Fitting a nanobody to an acidic helical surface

A surface crowded with carboxylates is hard to bind: these groups are well hydrated, and covering them is costly unless the binder supplies counter-charges or hydrogen bonds. The DUF2789 domain-containing protein from Ketobacter poses this problem at a mostly helical site, where aspartates and glutamates lie among a few nonpolar, polar and basic side chains.

The target, possibly one domain of the protein: MDSVYYSMCNLFKQLGLPNEPENIDEFIAQHRDLSNGTSIEQAPFWNDSQSQFLKSAIDEDSEWCEAVDQLDARLRY

The starting nanobody (VHH): QVQLQESGGGLVQPGGSLRLSCSASGSGFRVSRMGWYRQALGKQRELVANIRRGGNAKYIDSVKGRFTISRDNAKNMVYLQMNSLKPEDTAVYFCNAEVIRLTPDGYLGDYWGQGTQVTVSS

Structure prediction before any mutation:
Amino acid sequence: MDSVYYSMCNLFKQLGLPNEPENIDEFIAQHRDLSNGTSIEQAPFWNDSQSQFLKSAIDEDSEWCEAVDQLDARLRY
Amino acid sequence: QVQLQESGGGLVQPGGSLRLSCSASGSGFRVSRMGWYRQALGKQRELVANIRRGGNAKYIDSVKGRFTISRDNAKNMVYLQMNSLKPEDTAVYFCNAEVIRLTPDGYLGDYWGQGTQVTVSS
């Protein structure tokens, strides 16, 4: 399986968000204070489609999980 | 620092079995995908199997049905059960872990063990 497809940039593209490195950094800076008590898919800044995509990726242990884990870590720092 | 330590290699007859183990130790990181690669003499290192954090595993065709990868997330351990071993399985086996550092940049990096020799001969 080619892990390059399941990169952070492609995750943002899949979520319908600007996906250049600068856009990703700005998104993370804007939302960084995500509480440790809030699951990433339940964060208030997602729309319903984004939340459901993330929840499905986690629940199904999909190949997106590595990118989702990276985003999760960066949002909570 | 992340440290990977392998065990379980050895000499075995064709048709025999071995179980490899690898532990990831250290602090300040989250382990994502873990896996096993092998390198036979004179050949390039190749993937054998990997397993995602939730337990979904993938195998190369030549080991399907004979090898089983598993992991224990609480202990940061990965295992490779190797059954019905063939001389073609002779190689140094390397543990691999993809690791997310708990830092502002969330760096994802690959870490490797030093390898354990598996030899299948009559």

None of these nanobodies has been made or assayed, so the structures and binding effects are all predictions. Residues are numbered sequentially along each chain, without an antibody numbering scheme. All mutations are in the binder, and each design is built from and compared with the parent sequence, meaning the best one so far. The starting nanobody has no reliably predicted position on the target.

1. What does L102→Y do in CDR3? Predicted binding is weaker. Tyrosine replaces an aliphatic side chain with an aromatic ring and a hydroxyl, but neither version settles convincingly on the target, so no contacts can explain the difference. The starting nanobody remains the parent sequence.

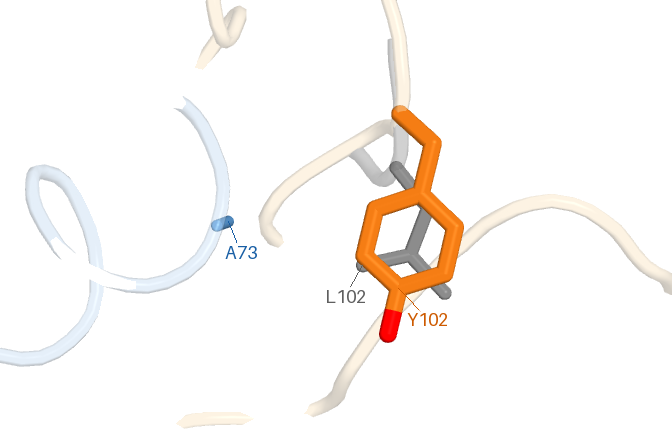
L102→Y is shown near target A73, with the old side chain gray, the new one orange and the target's residues blue. Here and below, any dashes link polar atoms that lie close in one sampled model; the text follows the consensus of the predictions, so the two can differ.

2. How does the charge reversal E98→R in CDR3 fare? It brings a large predicted gain. The nanobody now takes up a definite position, with R98 lying against target E66 and forming a salt bridge to it. A glutamate here probably repels the acidic surface, whereas arginine complements it. R98 is carried forward.

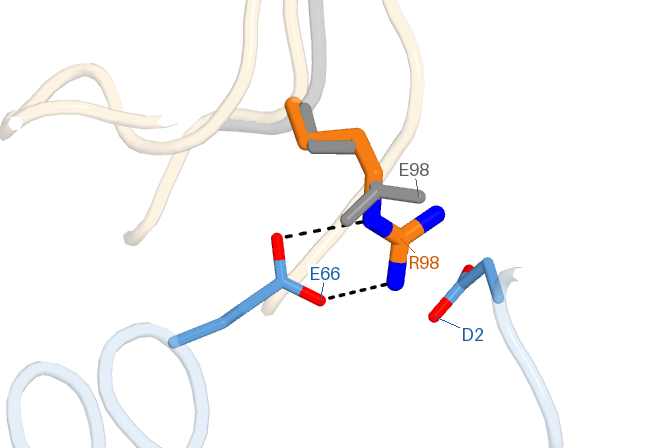
E98→R is shown with target D2 and E66.

3. What follows from R52→K + R53→I + L108→E, across CDR2 and CDR3? Predicted binding is far weaker. In the parent sequence, R52 forms a salt bridge with target E63, rests against S62 and E63, and hydrogen-bonds to the backbone of D61. Binder R53 grazes target D61 and D69, and L108 leans on target E66. The new design has no dependable placement and is dropped. Removing a positive charge and adding a negative one near a glutamate are both plausible causes, but no mutation is isolated.

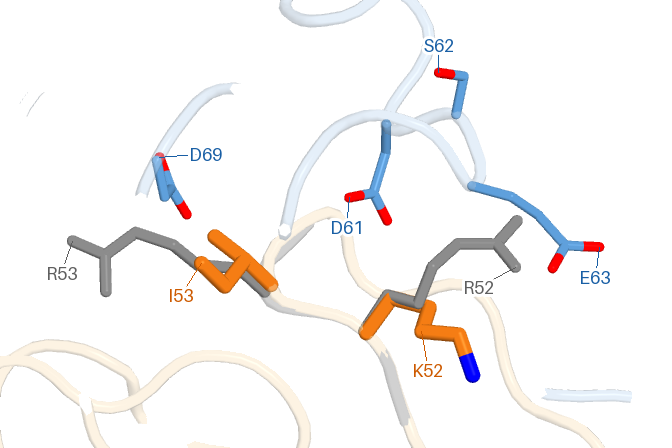
R52→K + R53→I is laid onto the earlier design's pose, with target D61, S62, E63 and D69.

4. Does G109→Y in CDR3 help or hurt? It is expected to hurt. Neither residue keeps contact with the target, yet binder R30, in CDR1, loses its contact with target A73. Replacing a flexible glycine may shift the loops, though that is only an inference. G109 stays.

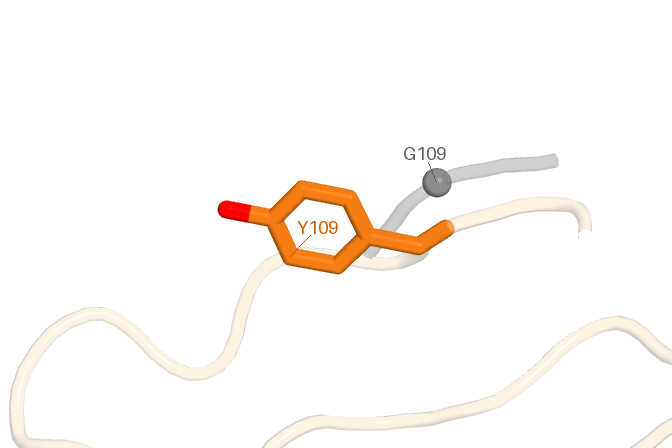
G109→Y is shown with no target residue close enough to draw.

5. What is the effect of R30→L in CDR1? The predicted effect is strongly negative. R30 pairs with target D72 and touches A73, although it also sits near the like charge of target R76. With leucine, the binding position becomes uncertain, suggesting that the salt bridge outweighs the repulsion in this sequence. The mutation is discarded.

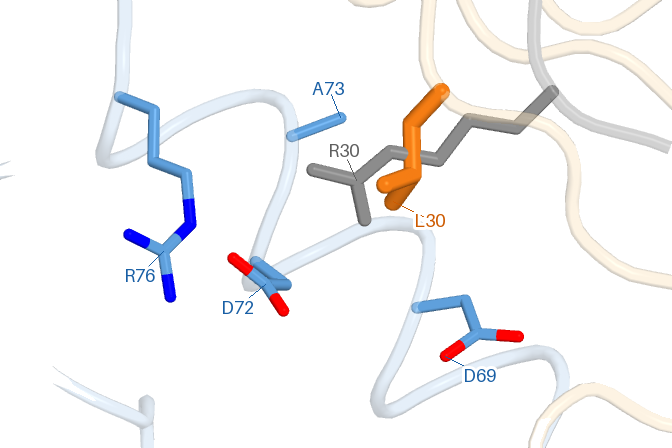
R30→L is shown with target D69, D72, A73 and R76.

6. How does CDR1 respond to S32→P? This is predicted to destabilize the complex greatly. S32 lies against target E66 and hydrogen-bonds to it, while the proline design finds no clear arrangement on the target. Proline has neither a hydroxyl nor a backbone NH, and it restricts loop shape; any of these could matter. S32 is retained.

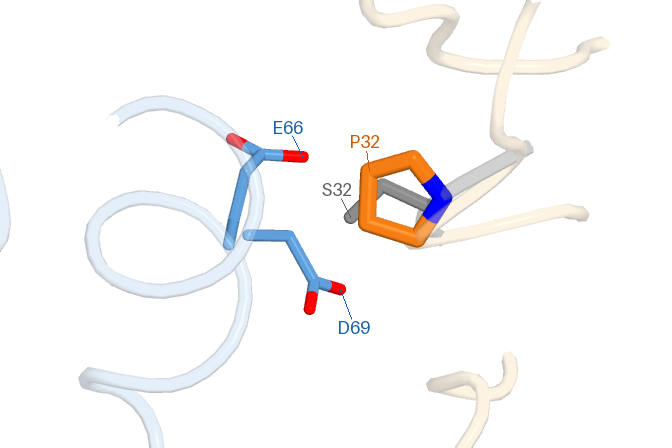
S32→P is laid onto the earlier design's pose, with target E66 and D69.

7. What happens with I100→S in CDR3? A large predicted loss follows. I100 nestles against target D69 and Q70, and with serine the nanobody can no longer be placed reliably. Even polar side chains have carbon atoms to rest against, and serine is probably too small to cover them. The parent sequence keeps I100.

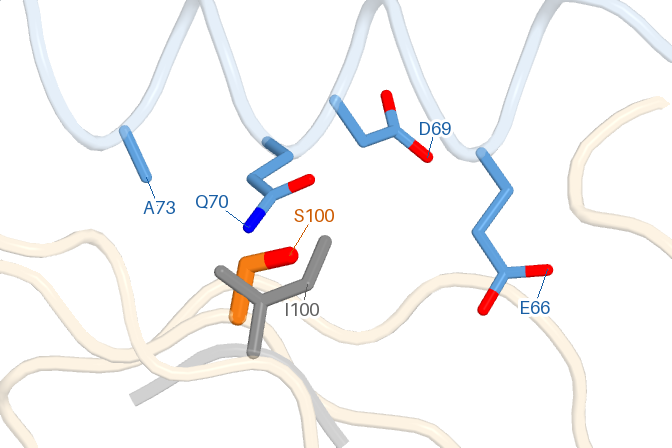
I100→S is shown with target E66, D69, Q70 and A73.

8. What comes of Y107→E + L108→I in CDR3? Predicted binding is stronger. Position 107 has no lasting target contact before or after. L108 touches target E66, whereas I108 reaches both E66 and Q70; meanwhile binder R98 ceases to lie closely against E66 but keeps its salt bridge. Isoleucine's branching may fit the helix better, though the two mutations cannot be credited separately. Both are carried forward.

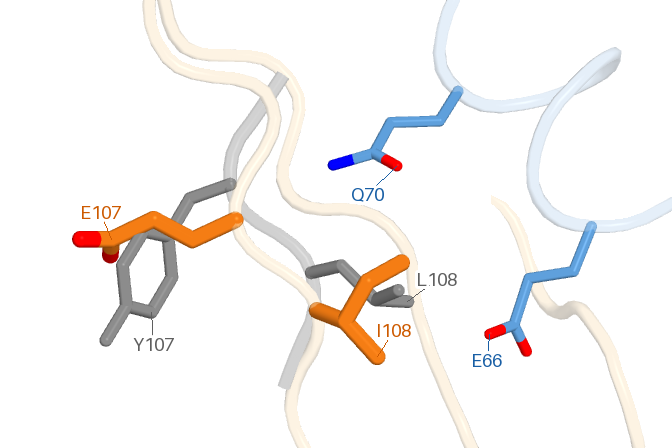
Y107→E + L108→I is shown with target E66 and Q70.

9. What does R30→L do in this updated parent sequence? Again, predicted binding is far weaker. R30 still bridges to target D72 and touches A73, close to R76, and the leucine design again lacks a trustworthy placement. The changes at binder positions 107 and 108 apparently cannot make up for the lost charge pair. The parent sequence stands.

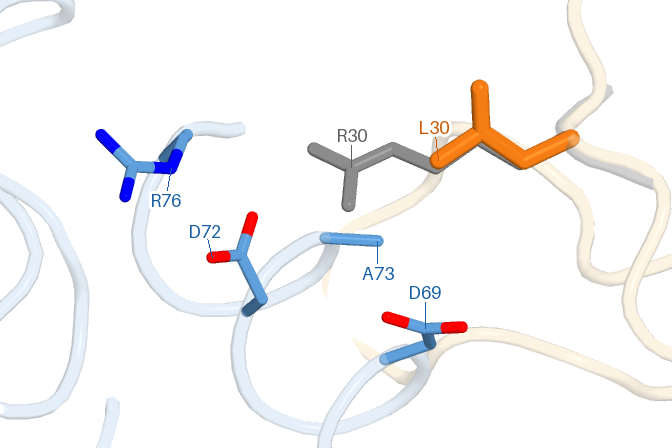
R30→L is laid onto the earlier design's pose, with target D69, D72, A73 and R76.

10. How does P104→F in CDR3 compare? It is predicted to stabilize the complex. Proline touches target Y77 and makes a backbone hydrogen bond to target R74. Phenylalanine preserves both and extends to target D25 and I28, so its larger ring plausibly buries more of this partly nonpolar patch. F104 joins the parent sequence.

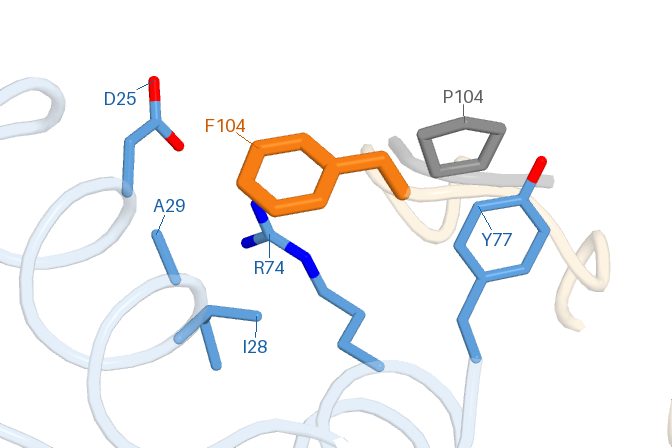
P104→F is shown with target D25, I28, A29, R74 and Y77.

11. And what of R101→F in the same loop? The predicted effect is negative. Neither side chain engages the target steadily, while binder R52 loses contact with target C65. The local contacts offer no explanation, though giving up positive charge near an acidic protein may contribute. R101 stays.

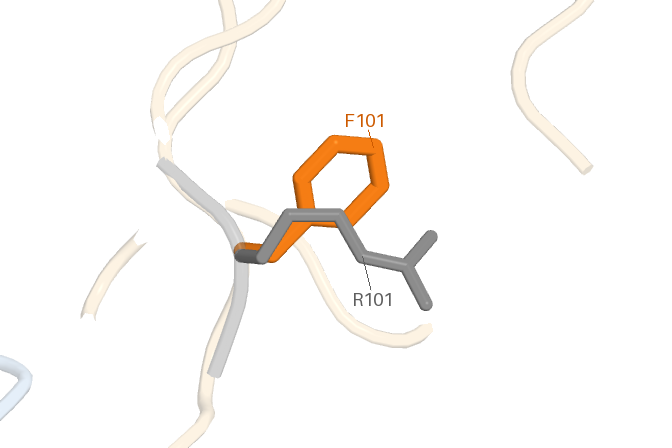
R101→F is shown with no target residue near enough to draw.

12. What results from R30→L + L102→Y + D105→W, spanning CDR1 and CDR3? Together they are expected to help. Position 30 gives up its salt bridge to target D72, its hydrogen bond to the D69 backbone and its contact with A73, but leucine rests on D69 and D72 and no longer puts a like charge near target R76. Where L102 only skims target A73 and Y77, Y102 lies against A73 and R76. W105 removes a carboxylate from beside target D25 and brushes D25, Q70 and R74. Elsewhere, binder S32 switches from target E66 to D69, and binder R52 trades its hydrogen bond to the backbone of target D61 for a salt bridge with that residue. Relief of repulsion and a shifted fit may explain why mutations predicted to hurt alone in earlier sequences are accommodated here. All three are kept, with shared credit.

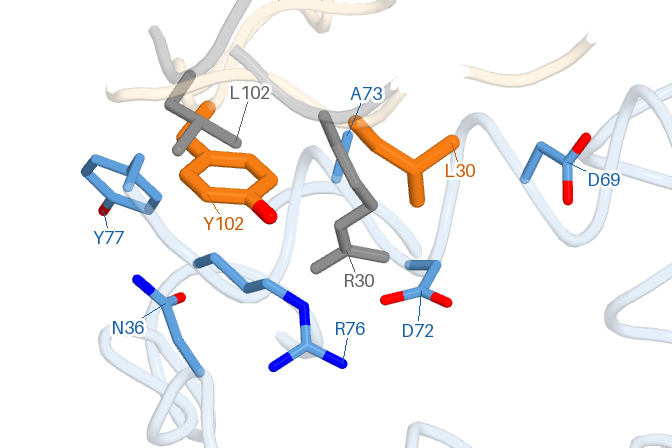
R30→L + L102→Y is shown with the old binder laid onto the new pose, beside target N36, D69, D72, A73, R76 and Y77.

13. What does R52→H do in CDR2? It gives a predicted gain. R52 contacts target D61 and C65, with a salt bridge to D61. Histidine still touches both, adds target I58 and hydrogen-bonds to target D69, while binder R33 takes over the pairing with D61. Binder L30 exchanges contact with target D69 for A73, and binder R53 leaves target I58. The compact ring seems to fit well when a neighbor can supply the charge. H52 is carried forward.

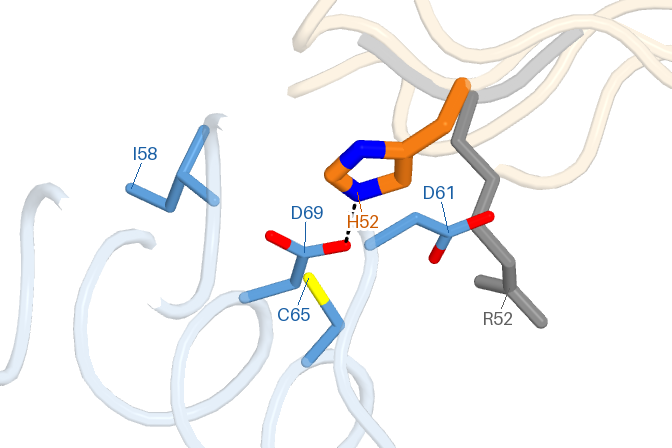
R52→H is shown with target I58, D61, C65 and D69.

14. How does G54→E + R98→H + F104→V, in CDR2 and CDR3, turn out? It is expected to hurt badly. G54 only grazes target I58 and D59; E54 rests on I58 but brings negative charge to an acidic region. H98 offers target E66 a hydrogen bond in place of a salt bridge, and binder R33 also loses its bridge to E66. V104 keeps the contacts with target R74 and Y77 but falls short of D25 and I28. New contacts, including binder N56 with target D59 and binder K58 with target D61, do not compensate. Poorer charge pairing is a likely cause, though the mutations are not separated. None is kept.

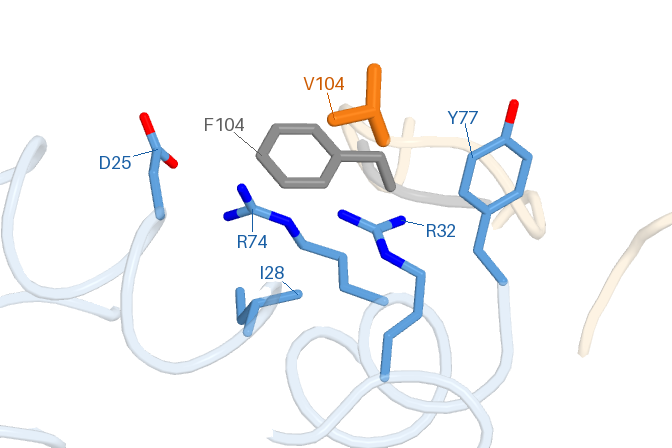
F104→V is shown with target D25, I28, R32, R74 and Y77.

15. What is the effect of Y102→F in CDR3? Predicted binding is about the same. Both rings lie against target A73 and R76, which suggests that the hydroxyl contributes little. The parent sequence keeps Y102.

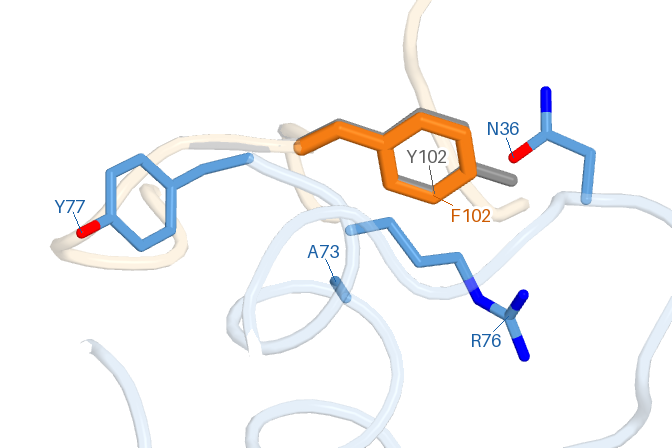
Y102→F is shown with target N36, A73, R76 and Y77.

16. What happens when F104→P restores the original CDR3 residue? The predicted effect is roughly neutral. Proline retains the backbone hydrogen bond to target R74 and the contact with Y77, but loses target D25 and I28. These are the contacts gained in design 10, so they cannot explain both results; their value may depend on the rest of the interface. F104 stays.

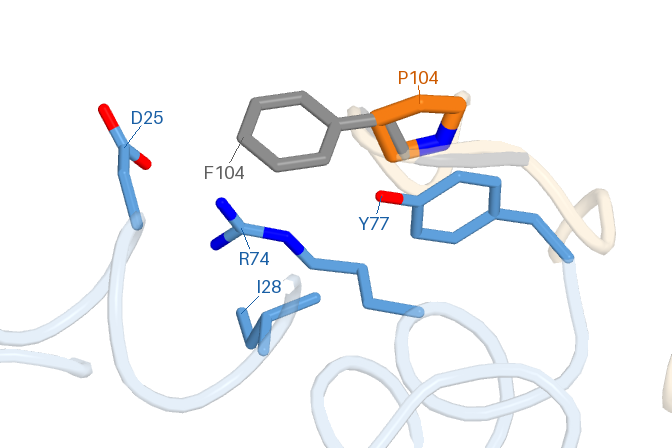
F104→P is shown with target D25, I28, R74 and Y77.

17. What follows from S32→R + I100→D + G106→N, in CDR1 and CDR3? The result is a large predicted loss. In the parent sequence, S32 hydrogen-bonds to target D69, I100 covers target D69, Q70 and A73, and G106 makes a backbone hydrogen bond to target Q70. The new design has no well-defined position and is discarded. Aspartate may repel target D69, arginine may be too bulky, and asparagine may alter the loop, but their shares are unknown.

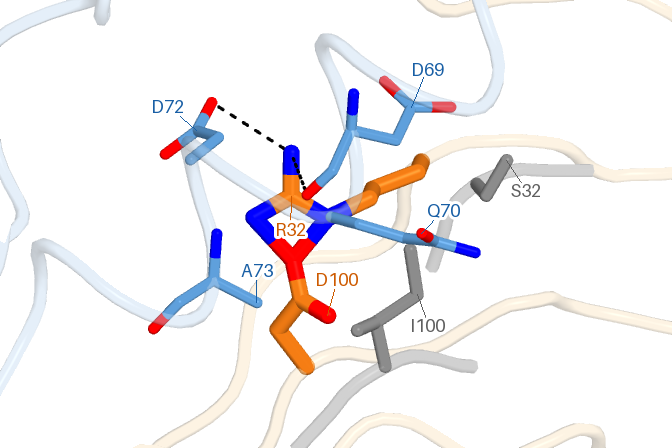
S32→R + I100→D is shown with target D69, Q70, D72 and A73.

The best overall is design 13, with a confidently modelled interface and far stronger predicted binding than the start. It carries R30→L + R52→H + E98→R + L102→Y + P104→F + D105→W + Y107→E + L108→I.

Its sequence: QVQLQESGGGLVQPGGSLRLSCSASGSGFLVSRMGWYRQALGKQRELVANIHRGGNAKYIDSVKGRFTISRDNAKNMVYLQMNSLKPEDTAVYFCNARVIRYTFWGEIGDYWGQGTQVTVSS

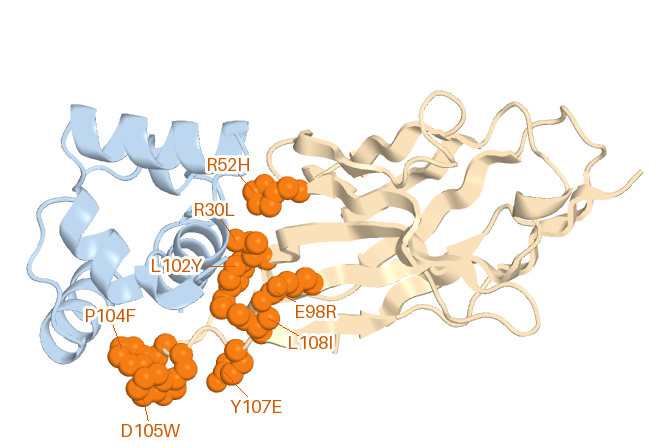
The final complex has the target in pale blue and the binder in pale orange, with side chains that differ from the start as orange spheres.

Against this target, the predictions favor positive charges placed directly opposite carboxylates: binder R98 at target E66, binder R33 at target D61 and E66, and binder R53 at target D69 and D72. Compact hydrogen-bonding side chains fill in around them, with S32 and H52 meeting target D69 and N56 meeting target D61.

They also favor nonpolar cover along the helix: isoleucine at binder position 100 over target D69, Q70 and A73, and, in the final setting, either tyrosine or phenylalanine at 102 against target A73 and R76. Binder positions 104 to 106 make backbone hydrogen bonds to target R74 and Q70, with phenylalanine and proline ultimately about equal at 104. Leucine at 30 is favored only in the company of Y102 and W105; without them, arginine is strongly preferred.

The predictions argue against an acidic residue at binder position 98, proline at 32, serine at 100, phenylalanine at 101 and tyrosine at 109. Acidic residues at 54, 100 and 108 also look unfavorable, although that evidence comes only from combined mutations.